A glycine, the one residue with no side chain, sits in a strand of large ribosomal subunit protein uL5, and a 71-residue minibinder pairs with its backbone there. That contact is part of a broad site made mostly of strands and loops. All structures and binding outcomes here are computed predictions, not measurements.

The target sequence: MAKNLRKEFKTKIAKDLMSTLGYKNQLEVPMLKKIVVNMGMGEAMSDSKYLDSGLNDMKTITGQKPLITRAKKSIATYKIREGGPVGCIVTLRGQRMYDFFSKLVNLVLPRLRDFKGVSPKSFDGRGSYNLGLKEQIVFPEIKYDKVDNVRGMDIAIVTTARTNKEGLELLKALGMPFRK

The starting binder: DDIEEFDAEGVLEAETEEGEKFYVLLFKNKKGKKLRRKIFENQAKKIAKEGAENYKVLFSKKKASFEIEKK

Predicted structure:
Amino acid sequence: MAKNLRKEFKTKIAKDLMSTLGYKNQLEVPMLKKIVVNMGMGEAMSDSKYLDSGLNDMKTITGQKPLITRAKKSIATYKIREGGPVGCIVTLRGQRMYDFFSKLVNLVLPRLRDFKGVSPKSFDGRGSYNLGLKEQIVFPEIKYDKVDNVRGMDIAIVTTARTNKEGLELLKALGMPFRK
Amino acid sequence: DDIEEFDAEGVLEAETEEGEKFYVLLFKNKKGKKLRRKIFENQAKKIAKEGAENYKVLFSKKKASFEIEKK
Repeated sequence: MAKNLRKEFKTKIAKDLMSTLGYKNQLEVPMLKKIVVNMGMGEAMSDSKYLDSGLNDMKTITGQKPLITRAKKSIATYKIREGGPVGCIVTLRGQRMYDFFSKLVNLVLPRLRDFKGVSPKSFDGRGSYNLGLKEQIVFPEIKYDKVDNVRGMDIAIVTTARTNKEGLELLKALGMPFRK
Repeated sequence: DDIEEFDAEGVLEAETEEGEKFYVLLFKNKKGKKLRRKIFENQAKKIAKEGAENYKVLFSKKKASFEIEKK
């Protein structure tokens, strides 16, 4: 069976993190809240076949049915058709969140060409972290020879950390390979 | 280094089927392929106030990073 990061966090990592951050109450220890996975699909407006393909890619990668995201209004210098699809999104919580995180750090990130660690600067100022992948094909579930379009992905790791320092220590403890 | 730069083209408000609101940055790669990335509300409002033409998108494949900077 695959390693269970959720169980490991509860039984070991949270305690290690409490010591590292100097907390005396384990309720003070930051934890993962949710992972939001977004796939932007500019091509979806021109051909609905690409929308369906992107939805399938997202479901394959995350194991959860994505929600279609649709334009409401332009708020800066771009004319857009209201209701047109712009991509899809999945919000992962609980066990699926931990499974995805484990896959990301153990299988996906090491496959990046010339990978030497993710940027420690990509925090939002409130302890949540963003990363971007240029190609969905880095996910092992995606079969390269069956890809119709290369699609980028945004992965927001939302935490209960209160500061970027806490967020950094949390993600390090969970196995995120930060660049030194 | 291996940082790719793109000009931001615009920001739109989008929503899910369930009515959850979020913001999307629009830009293009060198081949003219339209790219869309989710951004935070505060970023979207700042870009909307100042104009998308004043912002660039930085992407590093090596770091898996996506950043938005004022020109």

Each trial makes replacements in the parent sequence, meaning the best binder so far.

## Trial 1: A64D

Binder A64, in strand 5, rests against target L131 and pairs with the backbone of G132. Compared with the parent sequence, A64D produces far looser predicted binding. No reliable bound structure emerges, perhaps because burying a charge beside leucine is costly.

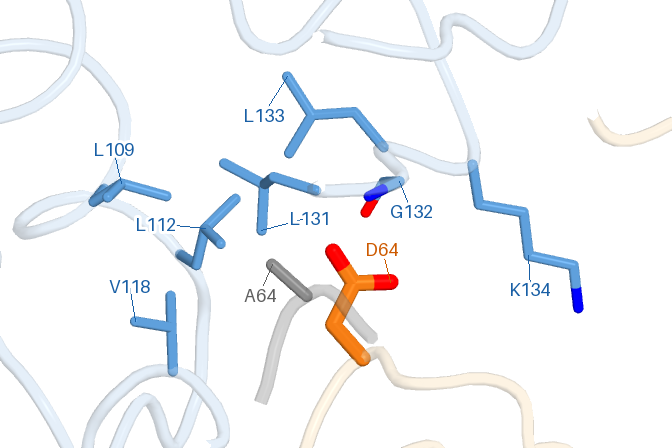
A64D near target L131 and G132, with the old side chain gray, the new one orange and target residues blue. In every panel, a dashed line is a polar contact in that particular model; a bond that most other predictions lack is treated as absent in the text.

## Trial 2: E53Q

Binder loop residue E53 only grazes target T77. The sequence containing E53Q is predicted to bind about as tightly as before. Glutamine finds no lasting contact, suggesting that this position contributes little.

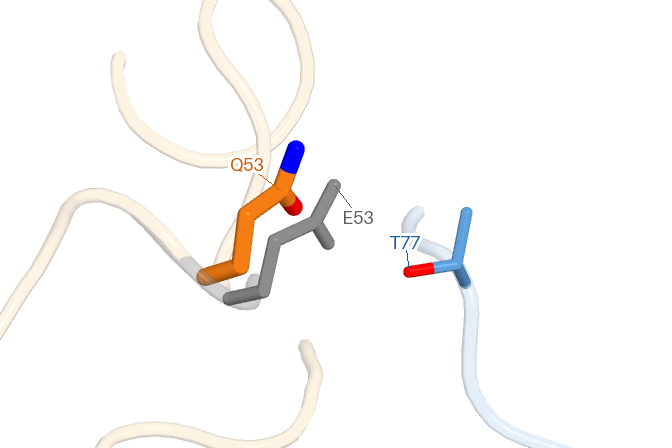
E53Q beside target T77.

## Trial 3: F22H

In binder strand 2, F22 lies against target T69. The effect of F22H on predicted binding is positive, and it joins the parent sequence. Histidine leans on target I89 instead. A smaller, polar ring may better suit this mix of polar and hydrophobic neighbors.

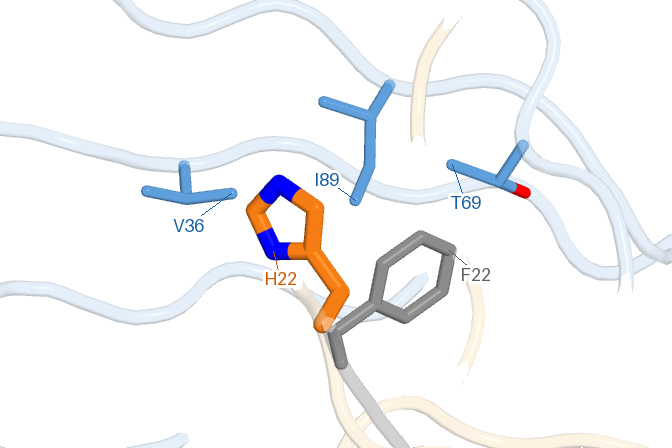
F22H with target V36, T69 and I89.

## Trial 4: E67D

E67, in binder strand 5, hydrogen-bonds to target S119 and S122. For predicted binding, E67D is inconsequential, so E67 stays. The shorter acid reaches only S122, which suggests the S119 bond is dispensable.

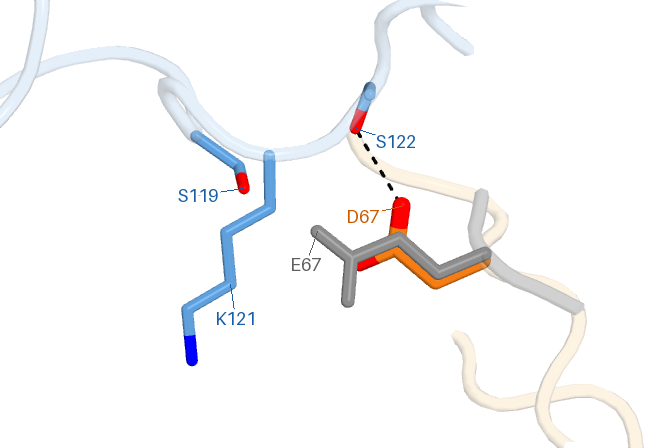
E67D with target S119, K121 and S122.

## Trial 5: F40R/N42H

Binder loop residue F40 nestles among target D124, S128, Y129, N130 and A156, while N42, in the binder's helix, hydrogen-bonds to the D124 backbone. F40R/N42H produces looser predicted binding and is dropped.

Arginine forms a salt bridge with D124 but gives up the ring's other contacts, and histidine has no steady partner. Lost packing may outweigh the new charge pair, though either replacement could be responsible.

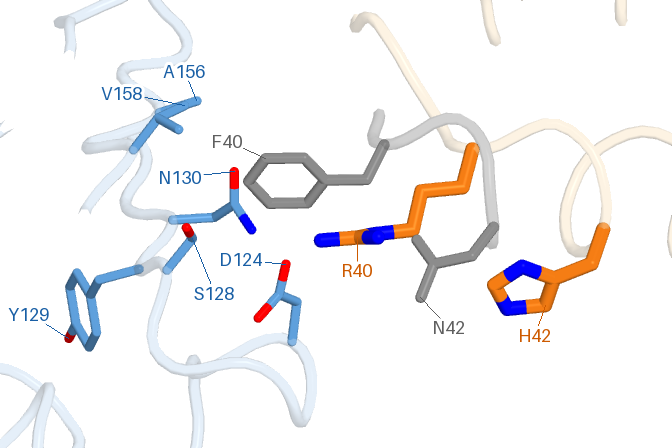
F40R/N42H near target D124, Y129, N130 and A156.

## Trial 6: K63R

K63, in a binder loop, touches target R179, another positive residue. The sequence containing K63R binds with essentially unchanged predicted tightness, and K63 stays. Arginine preserves both the contact and the likely repulsion.

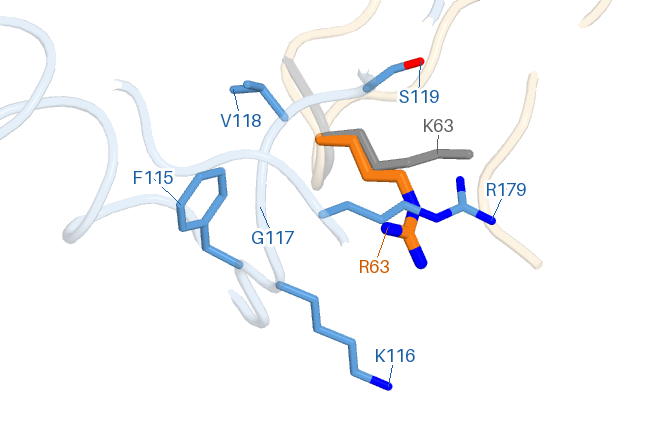
K63R near target S119 and R179.

## Trial 7: A14L/E20K

A14, in binder strand 1, brushes target T69 through K72 and V86. Binder E20, in strand 2, skims target K34 and T91. The predicted effect of A14L/E20K on binding is negative, and neither is kept.

Leucine presses against target T69, R70, A71 and V86, binder V11 loses its backbone bond to target A76, and the new lysine approaches target R93. Crowding, charge repulsion or both could be at work.

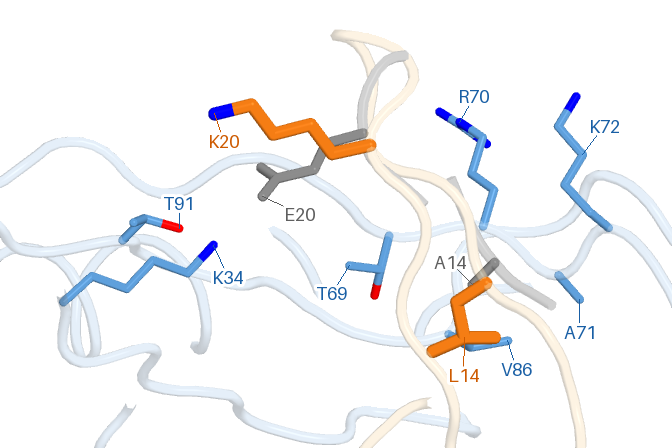
A14L/E20K with target K34, T69, A71, V86 and T91.

## Trial 8: H22E

Binder H22 rests on target I89. For predicted binding, H22E is harmful, so histidine remains. Glutamate still touches I89, while binder K38 loses contact with it. A full negative charge probably suits this hydrophobic neighbor poorly.

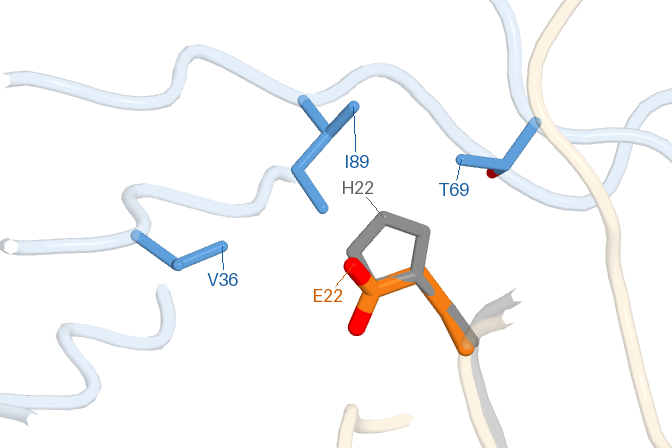
H22E with target V36, T69 and I89.

## Trial 9: E67K

E67K reverses the charge of the binder residue that bonds to target S119 and S122. Against the parent sequence, it produces looser predicted binding and is discarded. Lysine makes no stable contact, and binder F40 loses some packing. Repulsion from nearby target K121 is a plausible cause.

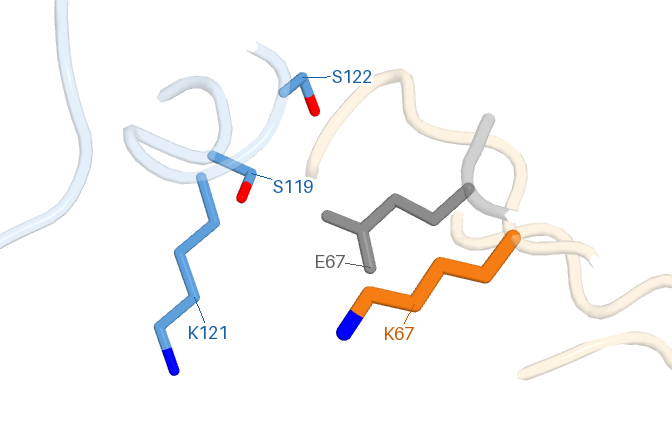
E67K with target S119, K121 and S122.

## Trial 10: A14E/E67M

Binder A14 lightly touches the target around A71 and V86, and binder E67 bonds to target S119 and S122. The sequence containing A14E/E67M is predicted to bind far more loosely and is set aside. It yields no dependable bound structure, so contacts cannot show which replacement matters.

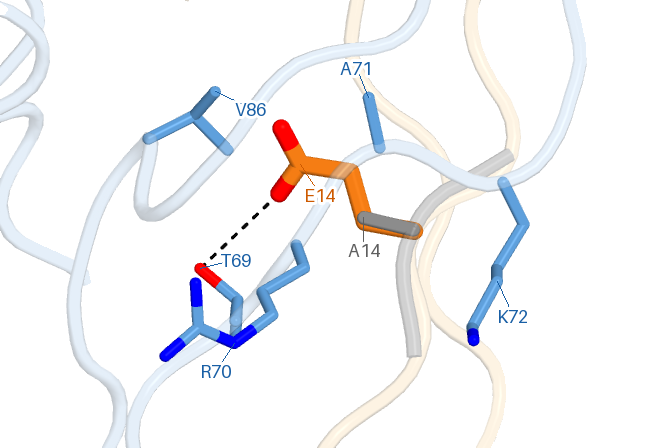
A14E near target T69, A71 and V86.

## Trial 11: E20R

Binder E20 sits just within reach of target K34 and T91. The effect of E20R on predicted binding is strongly negative, and glutamate stays. Arginine lands near K34, and binder H22 loses its contact with target I89. This basic patch appears to repel positive side chains.

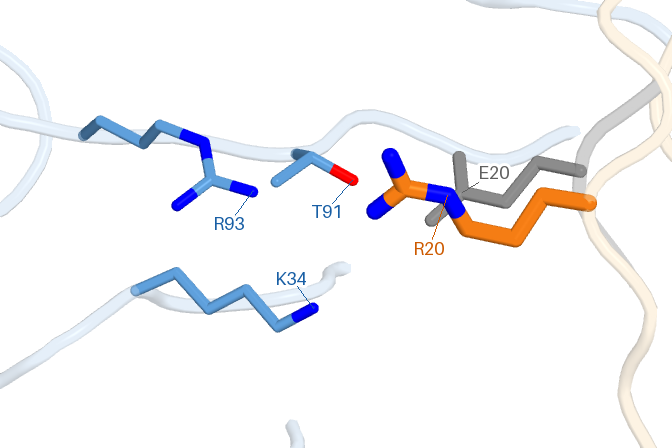
E20R with target K34, T91 and R93.

## Trial 12: K38I

K38, in binder strand 3, lies against target V36, N38 and I89, with a backbone hydrogen bond to D154. For predicted binding, K38I is beneficial, and it is carried forward.

Isoleucine keeps all those contacts except I89 and adds a backbone bond to target N130. Nearby, binder E20 now bonds to target T91, binder H22 reaches target V36, and binder V24 meets target V86. An uncharged, branched residue that favors strands may help the sheet settle onto this partly hydrophobic surface.

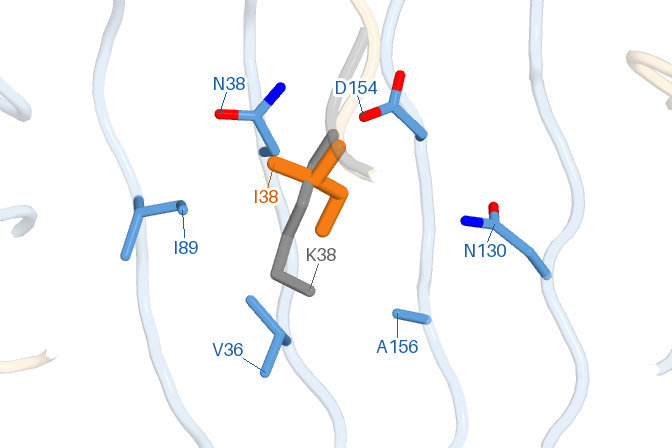
K38I among target V36, N38, I89, N130 and D154.

## Trial 13: L12I/R37N

L12, in binder strand 1, touches target A71 and I80, and R37, in binder strand 3, touches target D154. L12I/R37N produces far tighter predicted binding, and both enter the parent sequence.

Isoleucine contacts target A71 and Y78, while asparagine stays against D154. Binder A14 now rests on target V86, and binder E17 pairs with the backbone of target I68. Strand 1 may be better seated, but neither replacement can be credited alone.

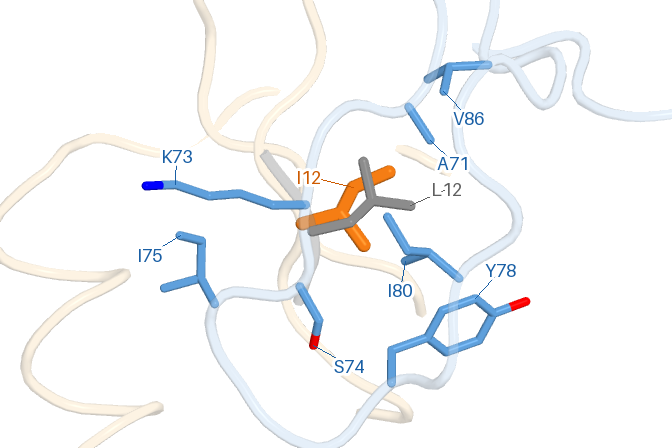
L12I near target A71, Y78 and I80.

## Trial 14: A64N

Binder A64 still pairs with the backbone of target G132. The sequence containing A64N is predicted to bind far more loosely and is rejected. Asparagine hydrogen-bonds to the G132 backbone and pushes against target L112 and L133. Like aspartate, it is probably too large or too polar for this leucine-lined spot.

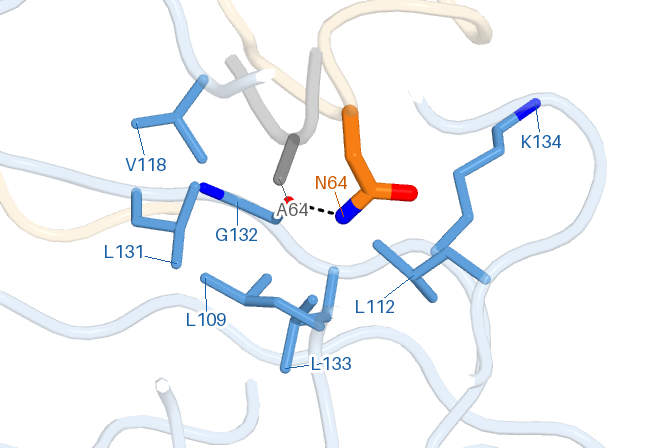
A64N with target L112, G132 and L133.

## Trial 15: Y23K/I47M

Y23, in binder strand 2, covers target I75, while I47, in the binder's helix, grazes target A76. The predicted effect of Y23K/I47M on binding is strongly negative, and the pair is dropped.

Neither new residue holds a target contact, and binder V11 loses its backbone pairing with I75 and A76. The tyrosine may brace that pairing, though I47M could share the blame.

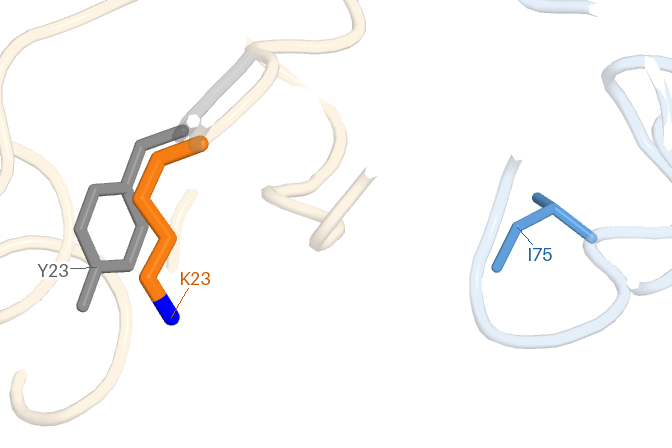
Y23K beside target I75.

## Trial 16: A14W

Binder A14 now sets its methyl group against target V86. For predicted binding, A14W is very harmful, so alanine stays. Tryptophan touches target T69, R70, A71 and G87, but binder V24 and R36 both lose contact with V86. The large ring seems to wedge the surfaces apart despite making contacts of its own.

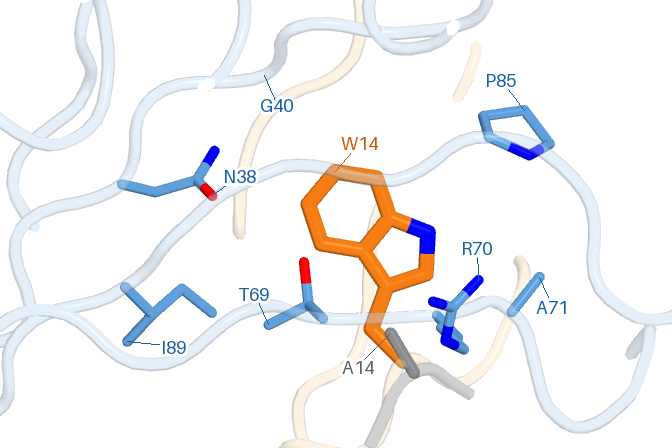
A14W near target T69, R70 and A71.

## Trial 17: A14K/E20R

Binder A14 contacts target V86, and binder E20 hydrogen-bonds to target T91. A14K/E20R produces far looser predicted binding than the parent sequence and is not kept. There is no trustworthy bound structure to inspect, but the result fits the earlier trouble with bulk at binder position 14 and positive charge at 20.

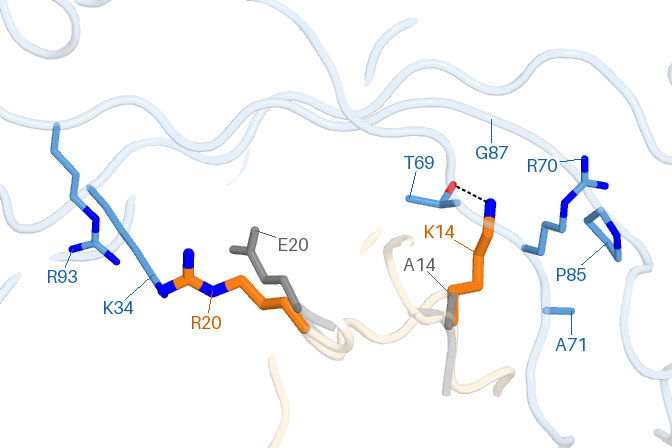
A14K/E20R with target K34, R70, A71 and R93.

## Trial 18: E67L

Binder E67 retains its bonds to target S119 and S122. The sequence containing E67L is predicted to bind about equally tightly, leaving the parent sequence unchanged. Leucine lies against target K121 and S122, so packing may substitute for the hydrogen bonds. This tolerance also hints that A14E was the larger problem in A14E/E67M.

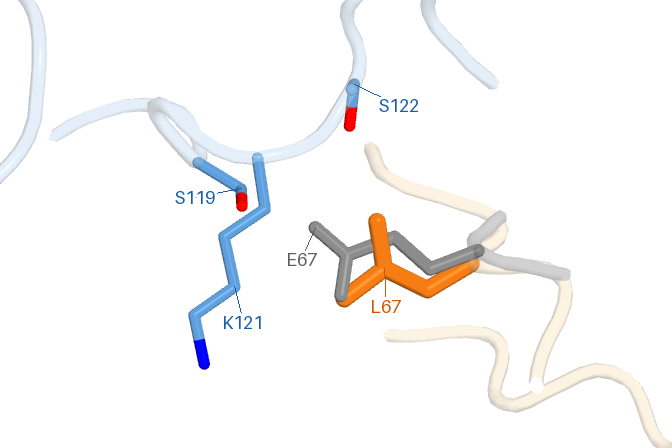
E67L with target S119, K121 and S122.

## What this target wants

The best design carries L12I/F22H/R37N/K38I. It is predicted to bind far more tightly than the starting binder, with a confidently modelled interface.

Its sequence: DDIEEFDAEGVIEAETEEGEKHYVLLFKNKKGKKLRNIIFENQAKKIAKEGAENYKVLFSKKKASFEIEKK

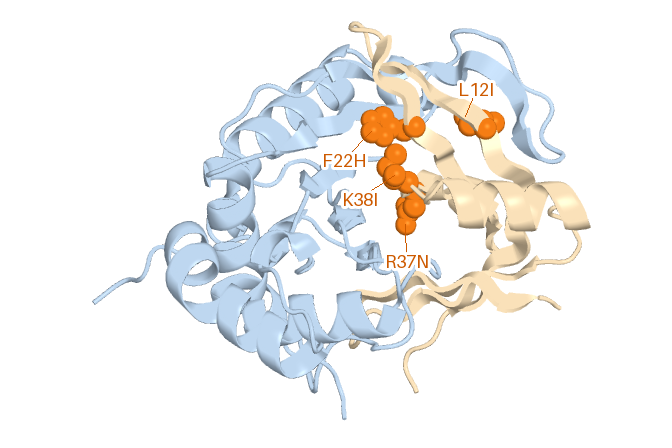
The final complex, with the target pale blue, the binder pale orange and side chains that differ from the start as orange spheres.

The predictions favor a binder that pairs backbone to backbone with uL5. Binder V11, E13, E15 and E17 follow the target stretch from I68 to A76, while binder A64 pairs with target G132. Alanine fares best at binder positions 14 and 64: every design with something larger at either is predicted to bind more loosely.

Among the binder's side chains, the predictions favor histidine over phenylalanine or glutamate at 22, isoleucine at 38, and isoleucine at 12 together with asparagine at 37. The aromatic Y23 and F40 look worth keeping, though each is replaced only as part of a pair.

They disfavor positive charge at binder position 20, near target K34 and R93, and lysine at binder position 67, near target K121. There is more freedom elsewhere: the binder accepts glutamine at 53, arginine at 63, and aspartate or leucine at 67 with little predicted change.